Student: How does a binder grip a surface where greasy side chains, which favor burial, lie among charged ones, which favor water? That is the problem posed by this antibiotic biosynthesis monooxygenase from Bacillaceae.

The target sequence: MFINQANFEGDKFNEDKIIEKIKNTIDQTKDVQGLLALECWKKKRNELVEYVLVTKWTTKKEFITWLSREEHVNEHKEMNKQEKQGISENRIFKKTIFQYEGVEVTEL

The starting nanobody: QVQLVESGGGSVQAGGSLRLSCAASGYLSGLASVAWFRQAPGKGDERVAVILTEDSDTNYADSVKGRFTISQDNAKNTVYLQMNSLKPEDTALYYCASVNLGYDDKNRYNWGQGTQVTVSS

Structure prediction before any mutation:
Amino acid sequence: MFINQANFEGDKFNEDKIIEKIKNTIDQTKDVQGLLALECWKKKRNELVEYVLVTKWTTKKEFITWLSREEHVNEHKEMNKQEKQGISENRIFKKTIFQYEGVEVTEL
Amino acid sequence: QVQLVESGGGSVQAGGSLRLSCAASGYLSGLASVAWFRQAPGKGDERVAVILTEDSDTNYADSVKGRFTISQDNAKNTVYLQMNSLKPEDTALYYCASVNLGYDDKNRYNWGQGTQVTVSS
């Protein structure tokens, strides 16, 4: 089992934009081959909010196949162009990504 | 940050062949996938081929199946696009794009500047 974790942290006034980004990602994962589960976690701290989107996949290859979709790559090309022009969602939230191999607790 | 540099574009008559190269500044094994895209005038960007670097598994757009072949050479850190039976509608700016499994969103995607392919009737 392959696990991708995306952390979104930003000012609480931008929470709605963070939620919108997560909803769009969830919509893009609908009926994707190899997606076993997704979970979304929230933490609130002072003036900051953190959302964590966890996706669980049968294999790493299926995650990479999803990540490499034409529509996804094209979307990021446009985002990169806007970032060079100083127009970027990076000012609204910080995104950090972690990846894990799933371990069955009963096998430890 | 990975740099991608394309070469091998040019002009060719319909029915001809070209081989494009996408040279990466780092190891291909450090990438998750490499794809060839094309941008024709008045059209959006189309992915014509993709290769998964770990197992060399490939996928093609219907418009190029049977005519184009993507491959990789890990010793040269280069991905190729062999284009056969070229048609005027294949005329476009061809560029490669890479995806990696980096720890931040900023460096996950990289693109080359592209190489022009012109197919005349």
């Amino acid at each position: 089992m392959f696990i991708n974790q995306a952390n979104f942290e930003g000012d609480k006034f931008n929470e709605d934009k963070i939620i919108e980004k997560i909803k769009n990602t969830i919509d893009q994962t609908k009926d994707v081959q190899g997606l076993l589960a997704l979970e979304c976690w929230k933490k609130k701290r002072n003036e900051l909010v953190e959302y964590v989107l966890v996706t669980k996949w049968t294999t790493k290859k299926e995650f990479i196949t999803w990540l490499s979709r034409e529509e996804h790559v094209n979307e990021h090309k446009e985002m990169n162009k806007q970032e060079k022009q100083g127009i970027s969602e990076n000012r609204i939230f910080k995104k950090t990504i972690f990846q894990y191999e799933g371990v069955e607790v009963t096998e430890l | 940050q990975v740099q991608l540099v394309e070469s091998g574009g040019g002009s060719v008559q319909a029915g001809g062949s070209l081989r494009l190269s996408c040279a990466a500044s780092g190891y291909l094994s450090g990438l998750a996938s490499v794809a060839w895209f094309r941008q024709a005038p008045g059209k959006g960007d189309e992915r014509v081929a993709v290769i998964l670097t770990e197992d060399s598994d490939t996928n093609y757009a219907d418009s190029v199946k049977g005519r184009f072949t993507i491959s990789q050479d890990n010793a040269k850190n280069t991905v190729y696009l062999q284009m056969n039976s070229l048609k005027p509608e294949d005329t476009a700016l061809y560029y490669c794009a890479s995806v990696n499994l980096g720890y931040d969103d900023k460096n996950r995607y990289n693109w080359g500047q592209g190489t022009q392919v012109t197919v005349s009737s």

Tutor: It has to suit both kinds. The structures and the direction of each binding change are computed, with no measurement to confirm them. Numbering runs sequentially along each chain, without an antibody scheme. Replaced residues are always the nanobody's, and the partners they touch are the target's. Each round is compared with the incumbent, the best design so far.

Student: The first round makes L101T and Y103W in CDR3. Leu101 rests against target Phe63 and Ile64, and Tyr103 pairs backbones with Ile97. Might this variant be expected to bind more poorly?

Tutor: Yes, poorer binding is expected. No reliable complex emerges, so the contacts cannot explain why.

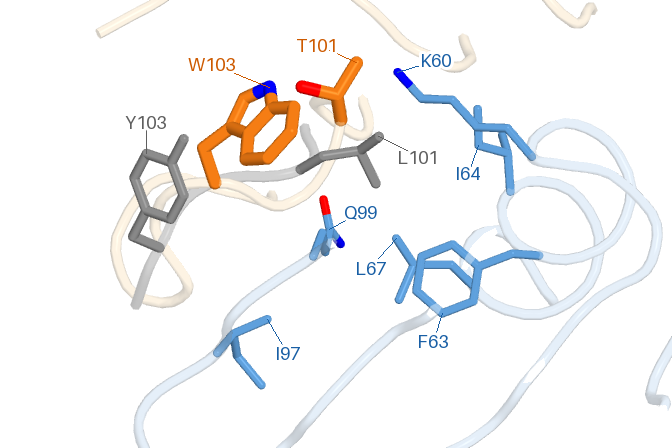
L101T and Y103W near target Phe63, Ile64 and Ile97, with old side chains gray, new ones orange and target residues blue. Only one of the repeated predictions is pictured each time, with dashes for its possible hydrogen bonds; the text follows the consensus of the predictions, so the two can differ.

Student: Could L101T with R108M give a tighter hold? Arg108, also in CDR3, lies against Leu67 and Ile97.

Tutor: No, a looser hold is predicted. Met108 keeps those partners, while Thr101 leaves Phe63 and Ile64 to hydrogen-bond with Gln99. That bond may not repay the lost hydrophobic cover.

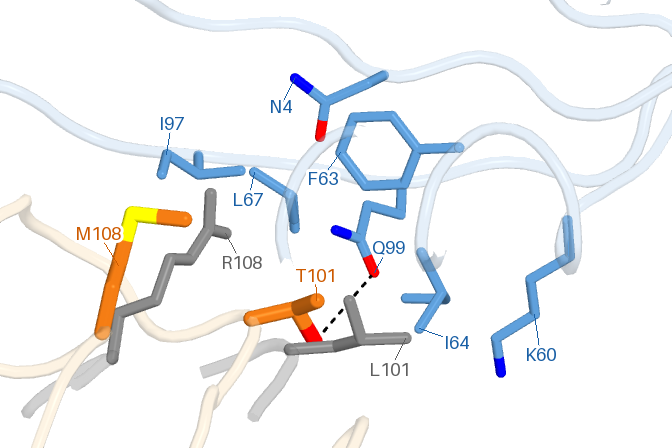
L101T and R108M near target Phe63, Ile64, Leu67, Ile97 and Gln99.

Student: CDR3's Tyr109 hydrogen-bonds to the Leu67 backbone and leans on Val73 and His76. Would Y109T with L101W tighten or loosen the grip?

Tutor: Loosen it greatly, by prediction, leaving no trustworthy pose. Tryptophan may crowd the leucine's space, and threonine is probably too short to fill the tyrosine's.

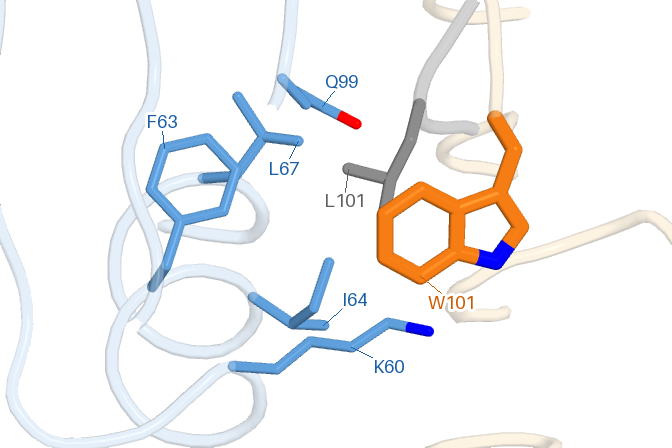
L101W near target Phe63 and Ile64.

Student: Next come D57N, A97M and Y109D. Asp57 in CDR2 forms a salt bridge with Lys61, and Ala97 grazes Val73. Might binding suffer?

Tutor: Yes, far poorer binding is expected. The placement is uncertain, but losing a charge pair and putting a carboxylate beside greasy Val73 could both hurt.

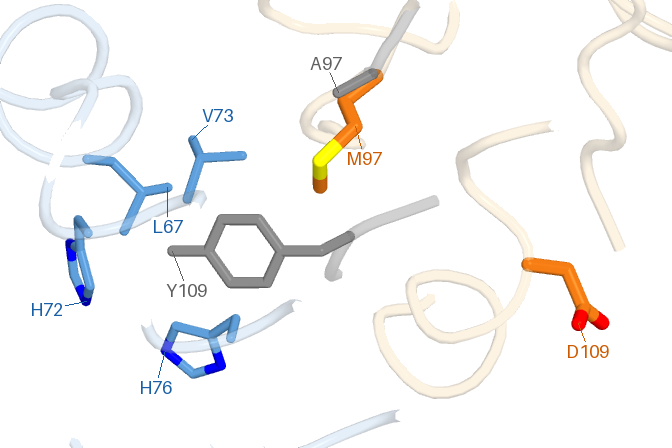
Y109D and A97M, laid onto the earlier design's pose, near target Leu67, Val73 and His76.

Student: Could L52Q with L101D strengthen the hold? Leu52 in CDR2 touches Lys61, and Leu101 still covers Phe63 and Ile64.

Tutor: No, the predicted hold is much looser, with no dependable arrangement. Aspartate would be costly to strip of water against those nonpolar residues, though the glutamine may contribute too.

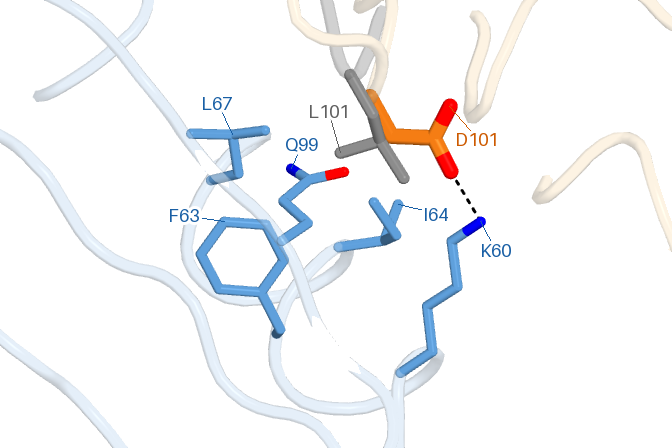
L101D near target Phe63 and Ile64.

Student: What would E54Q, D105G and Y109H do to the grip? Glu54 in CDR2 skims Lys60, and Asp105 in CDR3 makes a salt bridge with Lys95.

Tutor: Loosen it sharply, the prediction says, without settling on a pose. Glycine cannot keep the salt bridge, and histidine may not reach the backbone that Tyr109 bonds to.

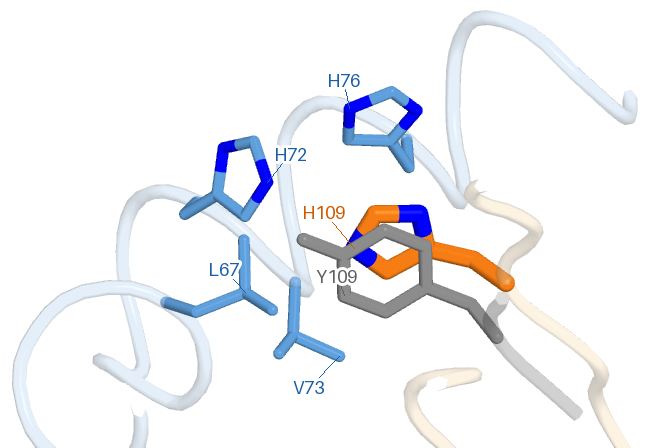
Y109H near target Leu67, Val73 and His76.

Student: Might L52Y with D104T weaken binding? Leu52 meets only Lys61, and Asp104 in CDR3 brushes Lys95 and Ile97.

Tutor: No, it should bind better, so both replacements enter the incumbent. Tyr52 spreads across Lys61, Ile64 and Thr65, although binder Asp57 lies less closely against Lys61. Thr104 remains peripheral, so the ring's broader cover of the helix is the likelier cause.

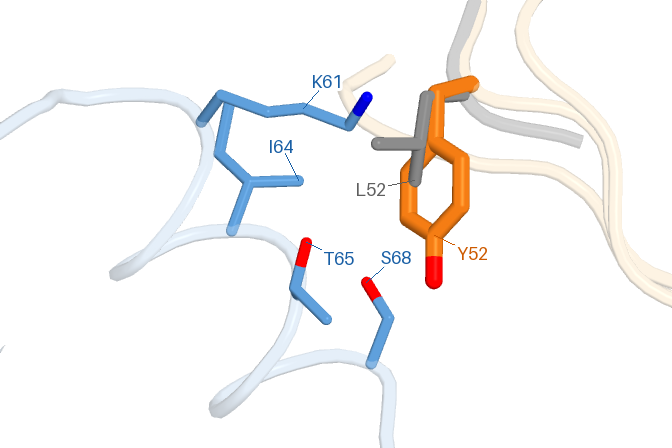
L52Y near target Lys61, Ile64, Thr65 and Ser68.

Student: Could N100P with Y109A tighten the hold? Asn100 in CDR3 only skirts Leu67, whose backbone Tyr109 bonds to.

Tutor: No, a far looser hold is computed, and the nanobody shifts. Ala109 touches His76 and makes backbone hydrogen bonds to His76 and Asn80, but loses Leu67 and Val73. Binder Leu101 also leaves Phe63. The missing ring or the proline's rigidity could be responsible.

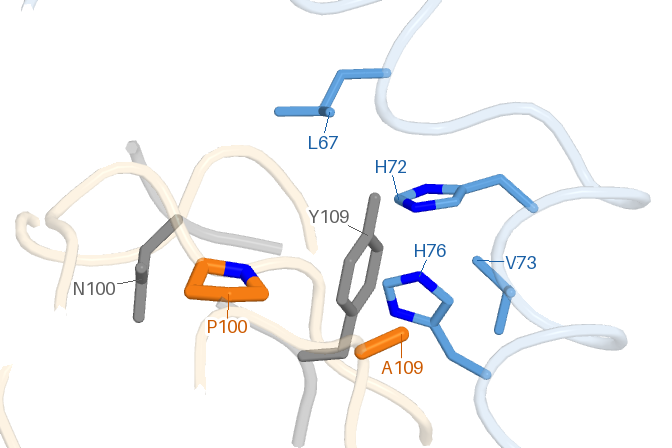
Y109A and N100P near target Leu67, Val73 and His76.

Student: Would Y52L, G102S and R108D tighten or loosen things? Tyr52 covers that helix, Gly102 in CDR3 hovers by Ile97 and Gln99, and Arg108 contacts Leu67 and Ile97.

Tutor: Loosen them considerably, in a prediction that yields no credible complex. Leucine presumably gives up the ring's cover, and aspartate is a poor match for nonpolar partners.

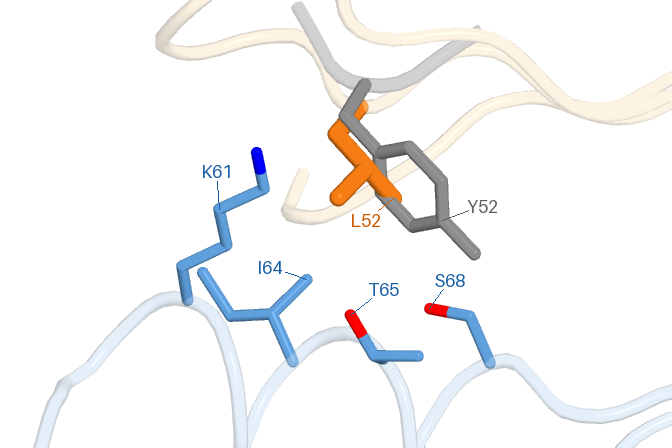
Y52L near target Lys61, Ile64, Thr65 and Ser68.

Student: Now R108L joins S29L and S33F in CDR1. Ser29 has no lasting partner, while Ser33 hydrogen-bonds to Ser68. Might this bind more poorly?

Tutor: No, better binding is expected, and all three are carried forward. Phe33 lies across Ile64, Leu67 and Ser68, Leu108 keeps Ile97, and Leu29 stays clear. Binder Arg47 and Tyr52 gain hydrogen bonds to Ser68, while binder Val99 loosens its contacts and Tyr103 loses its backbone pairing. Burying more hydrophobic surface plausibly helps, though no replacement is tested alone.

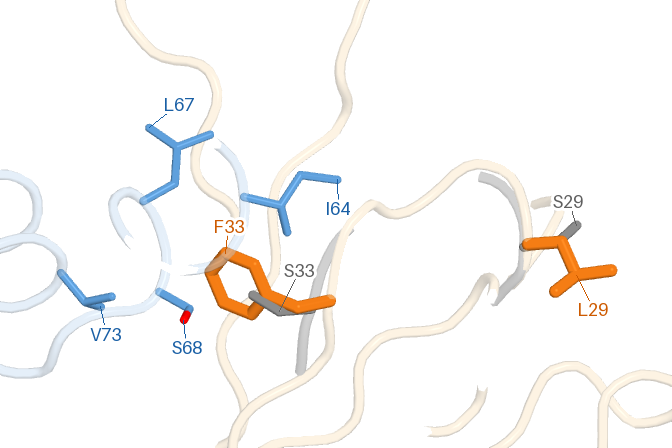
S33F and S29L near target Ile64, Leu67 and Ser68.

Student: Both rings now touch Ile64 and Ser68. Could F33Y with Y52L improve the hold?

Tutor: No, it is predicted to be much looser, with no convincing pose. A hydroxyl at 33 may lack room or a partner, and leucine cannot supply Tyr52's hydrogen bond.

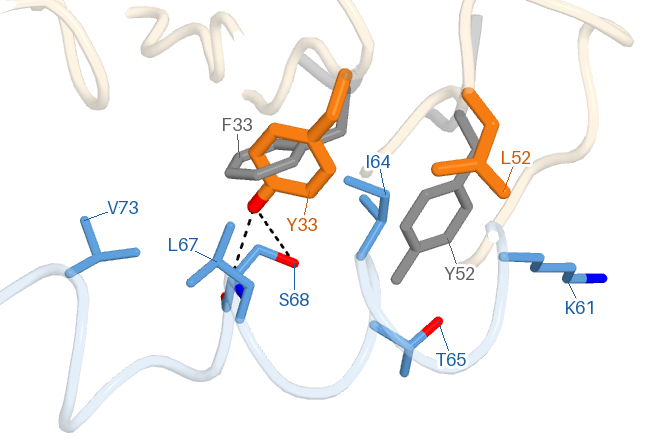
Y52L and F33Y near target Lys61, Ile64, Leu67 and Ser68.

Student: Which way would A32G, Y52L and L108D move the grip? Ala32 in CDR1 sits against Ile64, as Tyr52 does, and Leu108 against Ile97.

Tutor: They should loosen it. Gly32 scarcely reaches Ile64, Leu52 retains only Lys61, and Asp108 has no stable partner. New contacts elsewhere, including binder Phe33 with Val73, apparently fail to compensate.

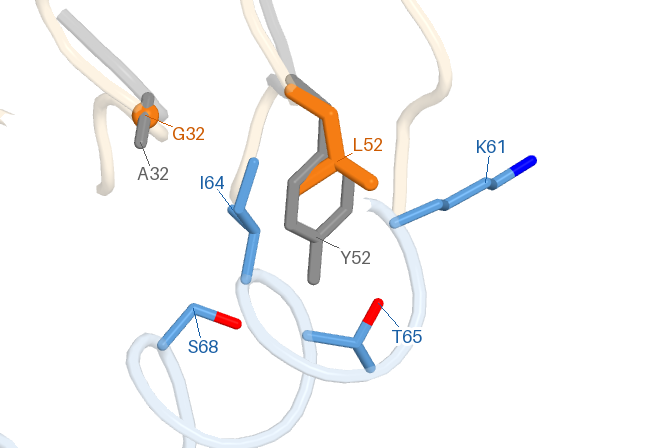
Y52L and A32G near target Lys61, Ile64, Thr65 and Ser68.

Student: Might F33V, D55Y and D105Y impair binding? Phe33 spans Ile64, Leu67 and Ser68, Asp55 in CDR2 pairs with Lys61, and Asp105 now just grazes Ile97.

Tutor: Yes, far poorer binding is expected. Val33 loses Leu67, and Tyr55 touches Lys61 without a salt bridge. Tyr105 gains His76, Lys95 and Ile97, but those contacts seem not to outweigh the losses.

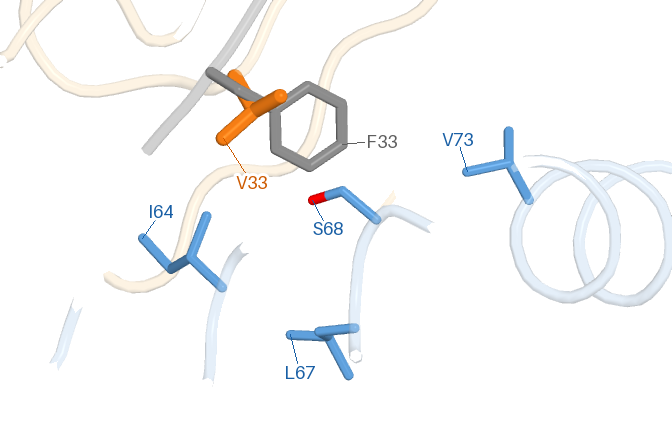
F33V near target Ile64, Leu67 and Ser68.

Student: Could G102Y, T104I and Y109F give a firmer hold? Gly102's backbone bonds to Gln99, Thr104 skims the strand from Lys95 to Ile97, and Tyr109 retains its usual partners.

Tutor: No, the modelled hold is far looser. Tyr102 finds no steady partner, and Ile104 meets Ile97. Phe109 lies against Leu67, Val73 and His76 but cannot hydrogen-bond to the backbone. That suggests the hydroxyl matters, although bulk at 102 might also strain the loop.

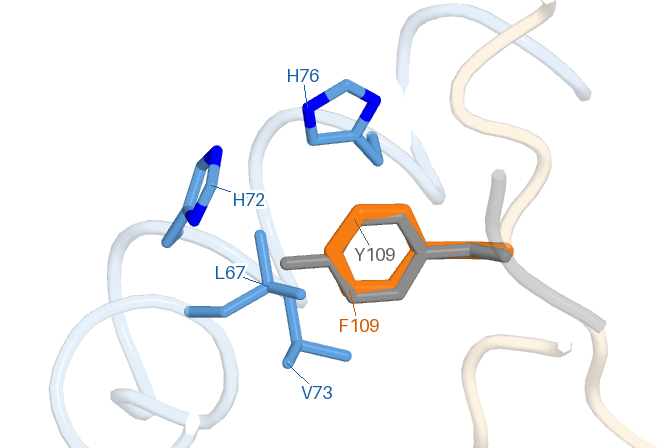
Y109F near target Leu67, Val73 and His76.

Student: Would F33Y with Y52K tighten or loosen the grip? Phe33 still covers Ile64 and Leu67, and Tyr52 runs from Lys61 to Ser68.

Tutor: Loosen it greatly, by prediction, and the placement is unreliable. Lys52 could repel target Lys61, and the added hydroxyl at 33 is again a suspect.

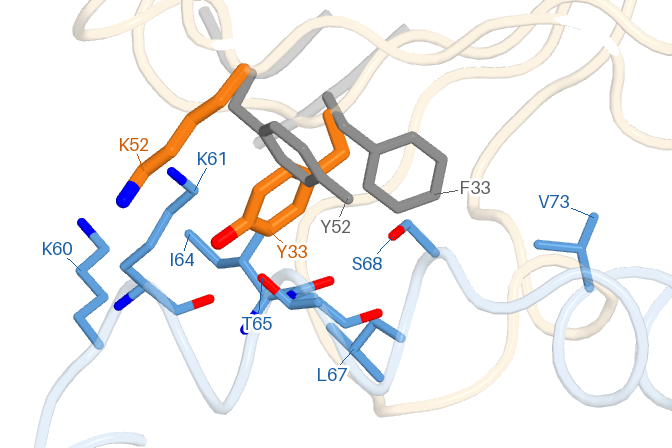
F33Y and Y52K, laid onto the earlier design's pose, near target Lys61, Ile64 and Ser68.

Student: A32G, F33S and Y52L all alter residues that touch Ile64. Might binding be poorer?

Tutor: Yes, it should be much poorer. Ser33 regains its bond to Ser68, but none of the three covers Ile64 well. The earlier variant with A32G and Y52L kept Phe33 and lost less, which hints at that ring's value, although position 108 also differed.

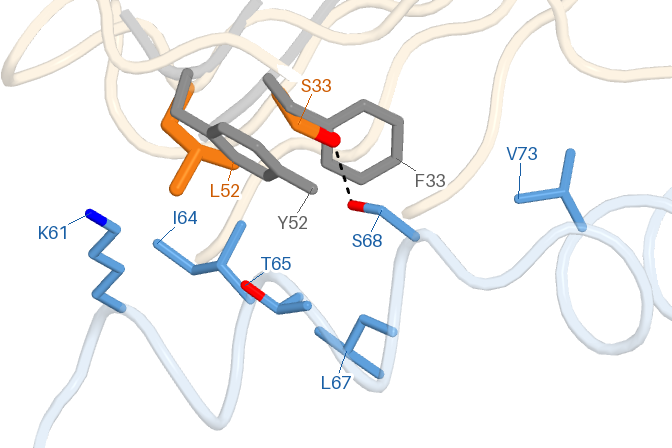
Y52L and F33S near target Lys61, Ile64, Leu67 and Ser68.

Student: Could V50L, V99W and D105M tighten the hold? Val50 in CDR2 has only a glancing contact with Ser68, as Val99 does with Leu67 and Asp105 with Ile97.

Tutor: No, a much looser hold is predicted, with no well-defined complex. Light contact need not mean spare room, and tryptophan may simply not fit.

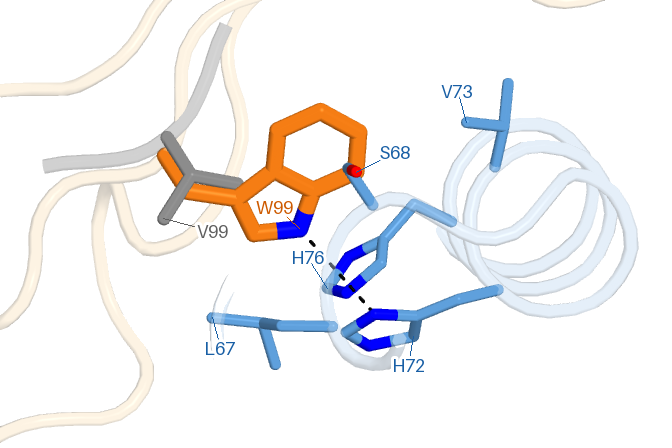
V99W near target Leu67, Ser68 and Val73.

Student: Would T53I with G102S tighten or loosen the grip? Thr53 in CDR2 has no regular partner, and Gly102 has its backbone bond to Gln99.

Tutor: Tighten it, as computed, so both join the incumbent. Neither new residue holds steady contact, and the Gln99 bond disappears. However, binder Thr104 now pairs backbones with Ile97, and binder Trp111 gains Val73. The benefit may come indirectly, through loop shape.

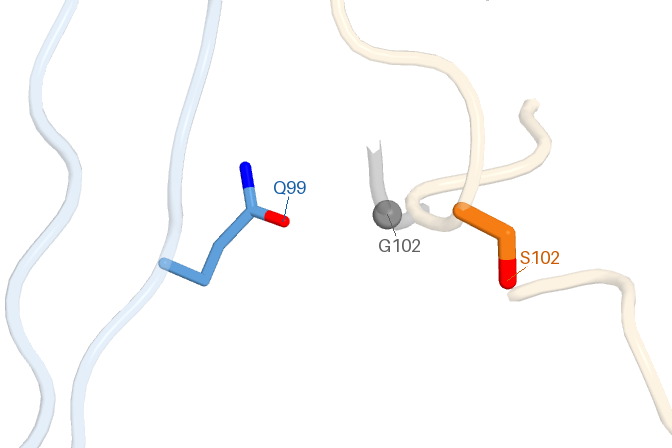
G102S near target Gln99.

Student: Might D57K with Y109P bind more poorly? Asp57 forms its salt bridge with Lys61, and Tyr109 contacts Leu67, Val73 and His76.

Tutor: Yes, far poorer binding is expected. Lys57 hardly meets Lys61, while Pro109 touches His72, Val73 and His76 without bonding to Leu67. Binder Thr104 loses its backbone pairing too. Charge repulsion and the lost tyrosine probably both contribute.

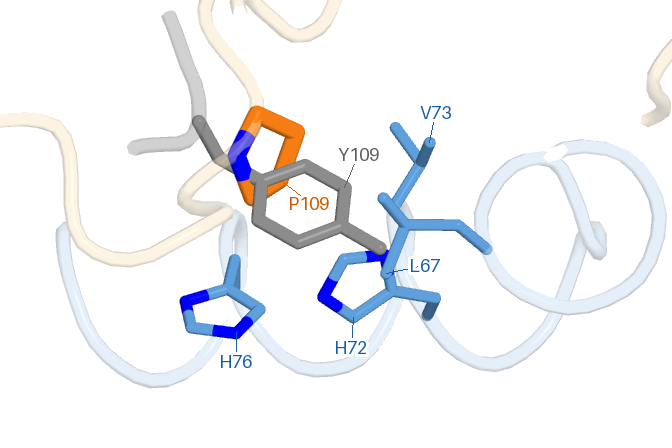
Y109P near target Leu67, His72, Val73 and His76.

Student: Which design comes out best overall?

Tutor: The one carrying S29L, S33F, L52Y, T53I, G102S, D104T and R108L. It is predicted to bind far better than the start, with a confidently modelled interface.

Its sequence: QVQLVESGGGSVQAGGSLRLSCAASGYLLGLAFVAWFRQAPGKGDERVAVIYIEDSDTNYADSVKGRFTISQDNAKNTVYLQMNSLKPEDTALYYCASVNLSYTDKNLYNWGQGTQVTVSS

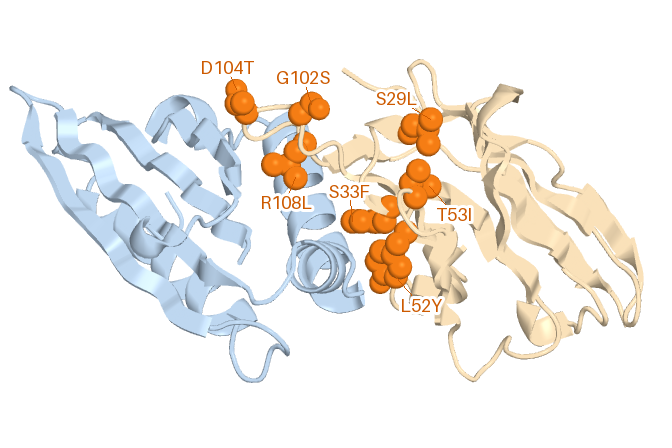
The whole final complex, target pale blue and nanobody pale orange, with side chains that differ from the start as orange spheres.

Student: So what does this target want from a binder?

Tutor: The predictions favor nonpolar cover for target Ile64 and Leu67, supplied by binder Phe33 and Tyr52, with Ala32 and Leu101 alongside. They favor tyrosine at binder 109, whose ring meets Val73 and His76 while its hydroxyl reaches the Leu67 backbone. Target Ile97 suits a greasy side chain at binder 108 and backbone pairing with 104.

Around that core, they favor complementary charges: binder Asp55 and Asp57 for target Lys61, Asp45 for Lys77, and Lys106 for Glu83. The nanobody's framework residues Phe37, Arg47, Tyr95 and Trp111 also cover the target from Ser68 to Asn80, though none was varied.

They disfavor acids at binder 101, 108 or 109, lysines facing target Lys61, smaller residues at 33 or 52, tyrosine at 33, and tryptophan at 99 or 101. Because replacements always came in groups, each of these preferences remains an inference.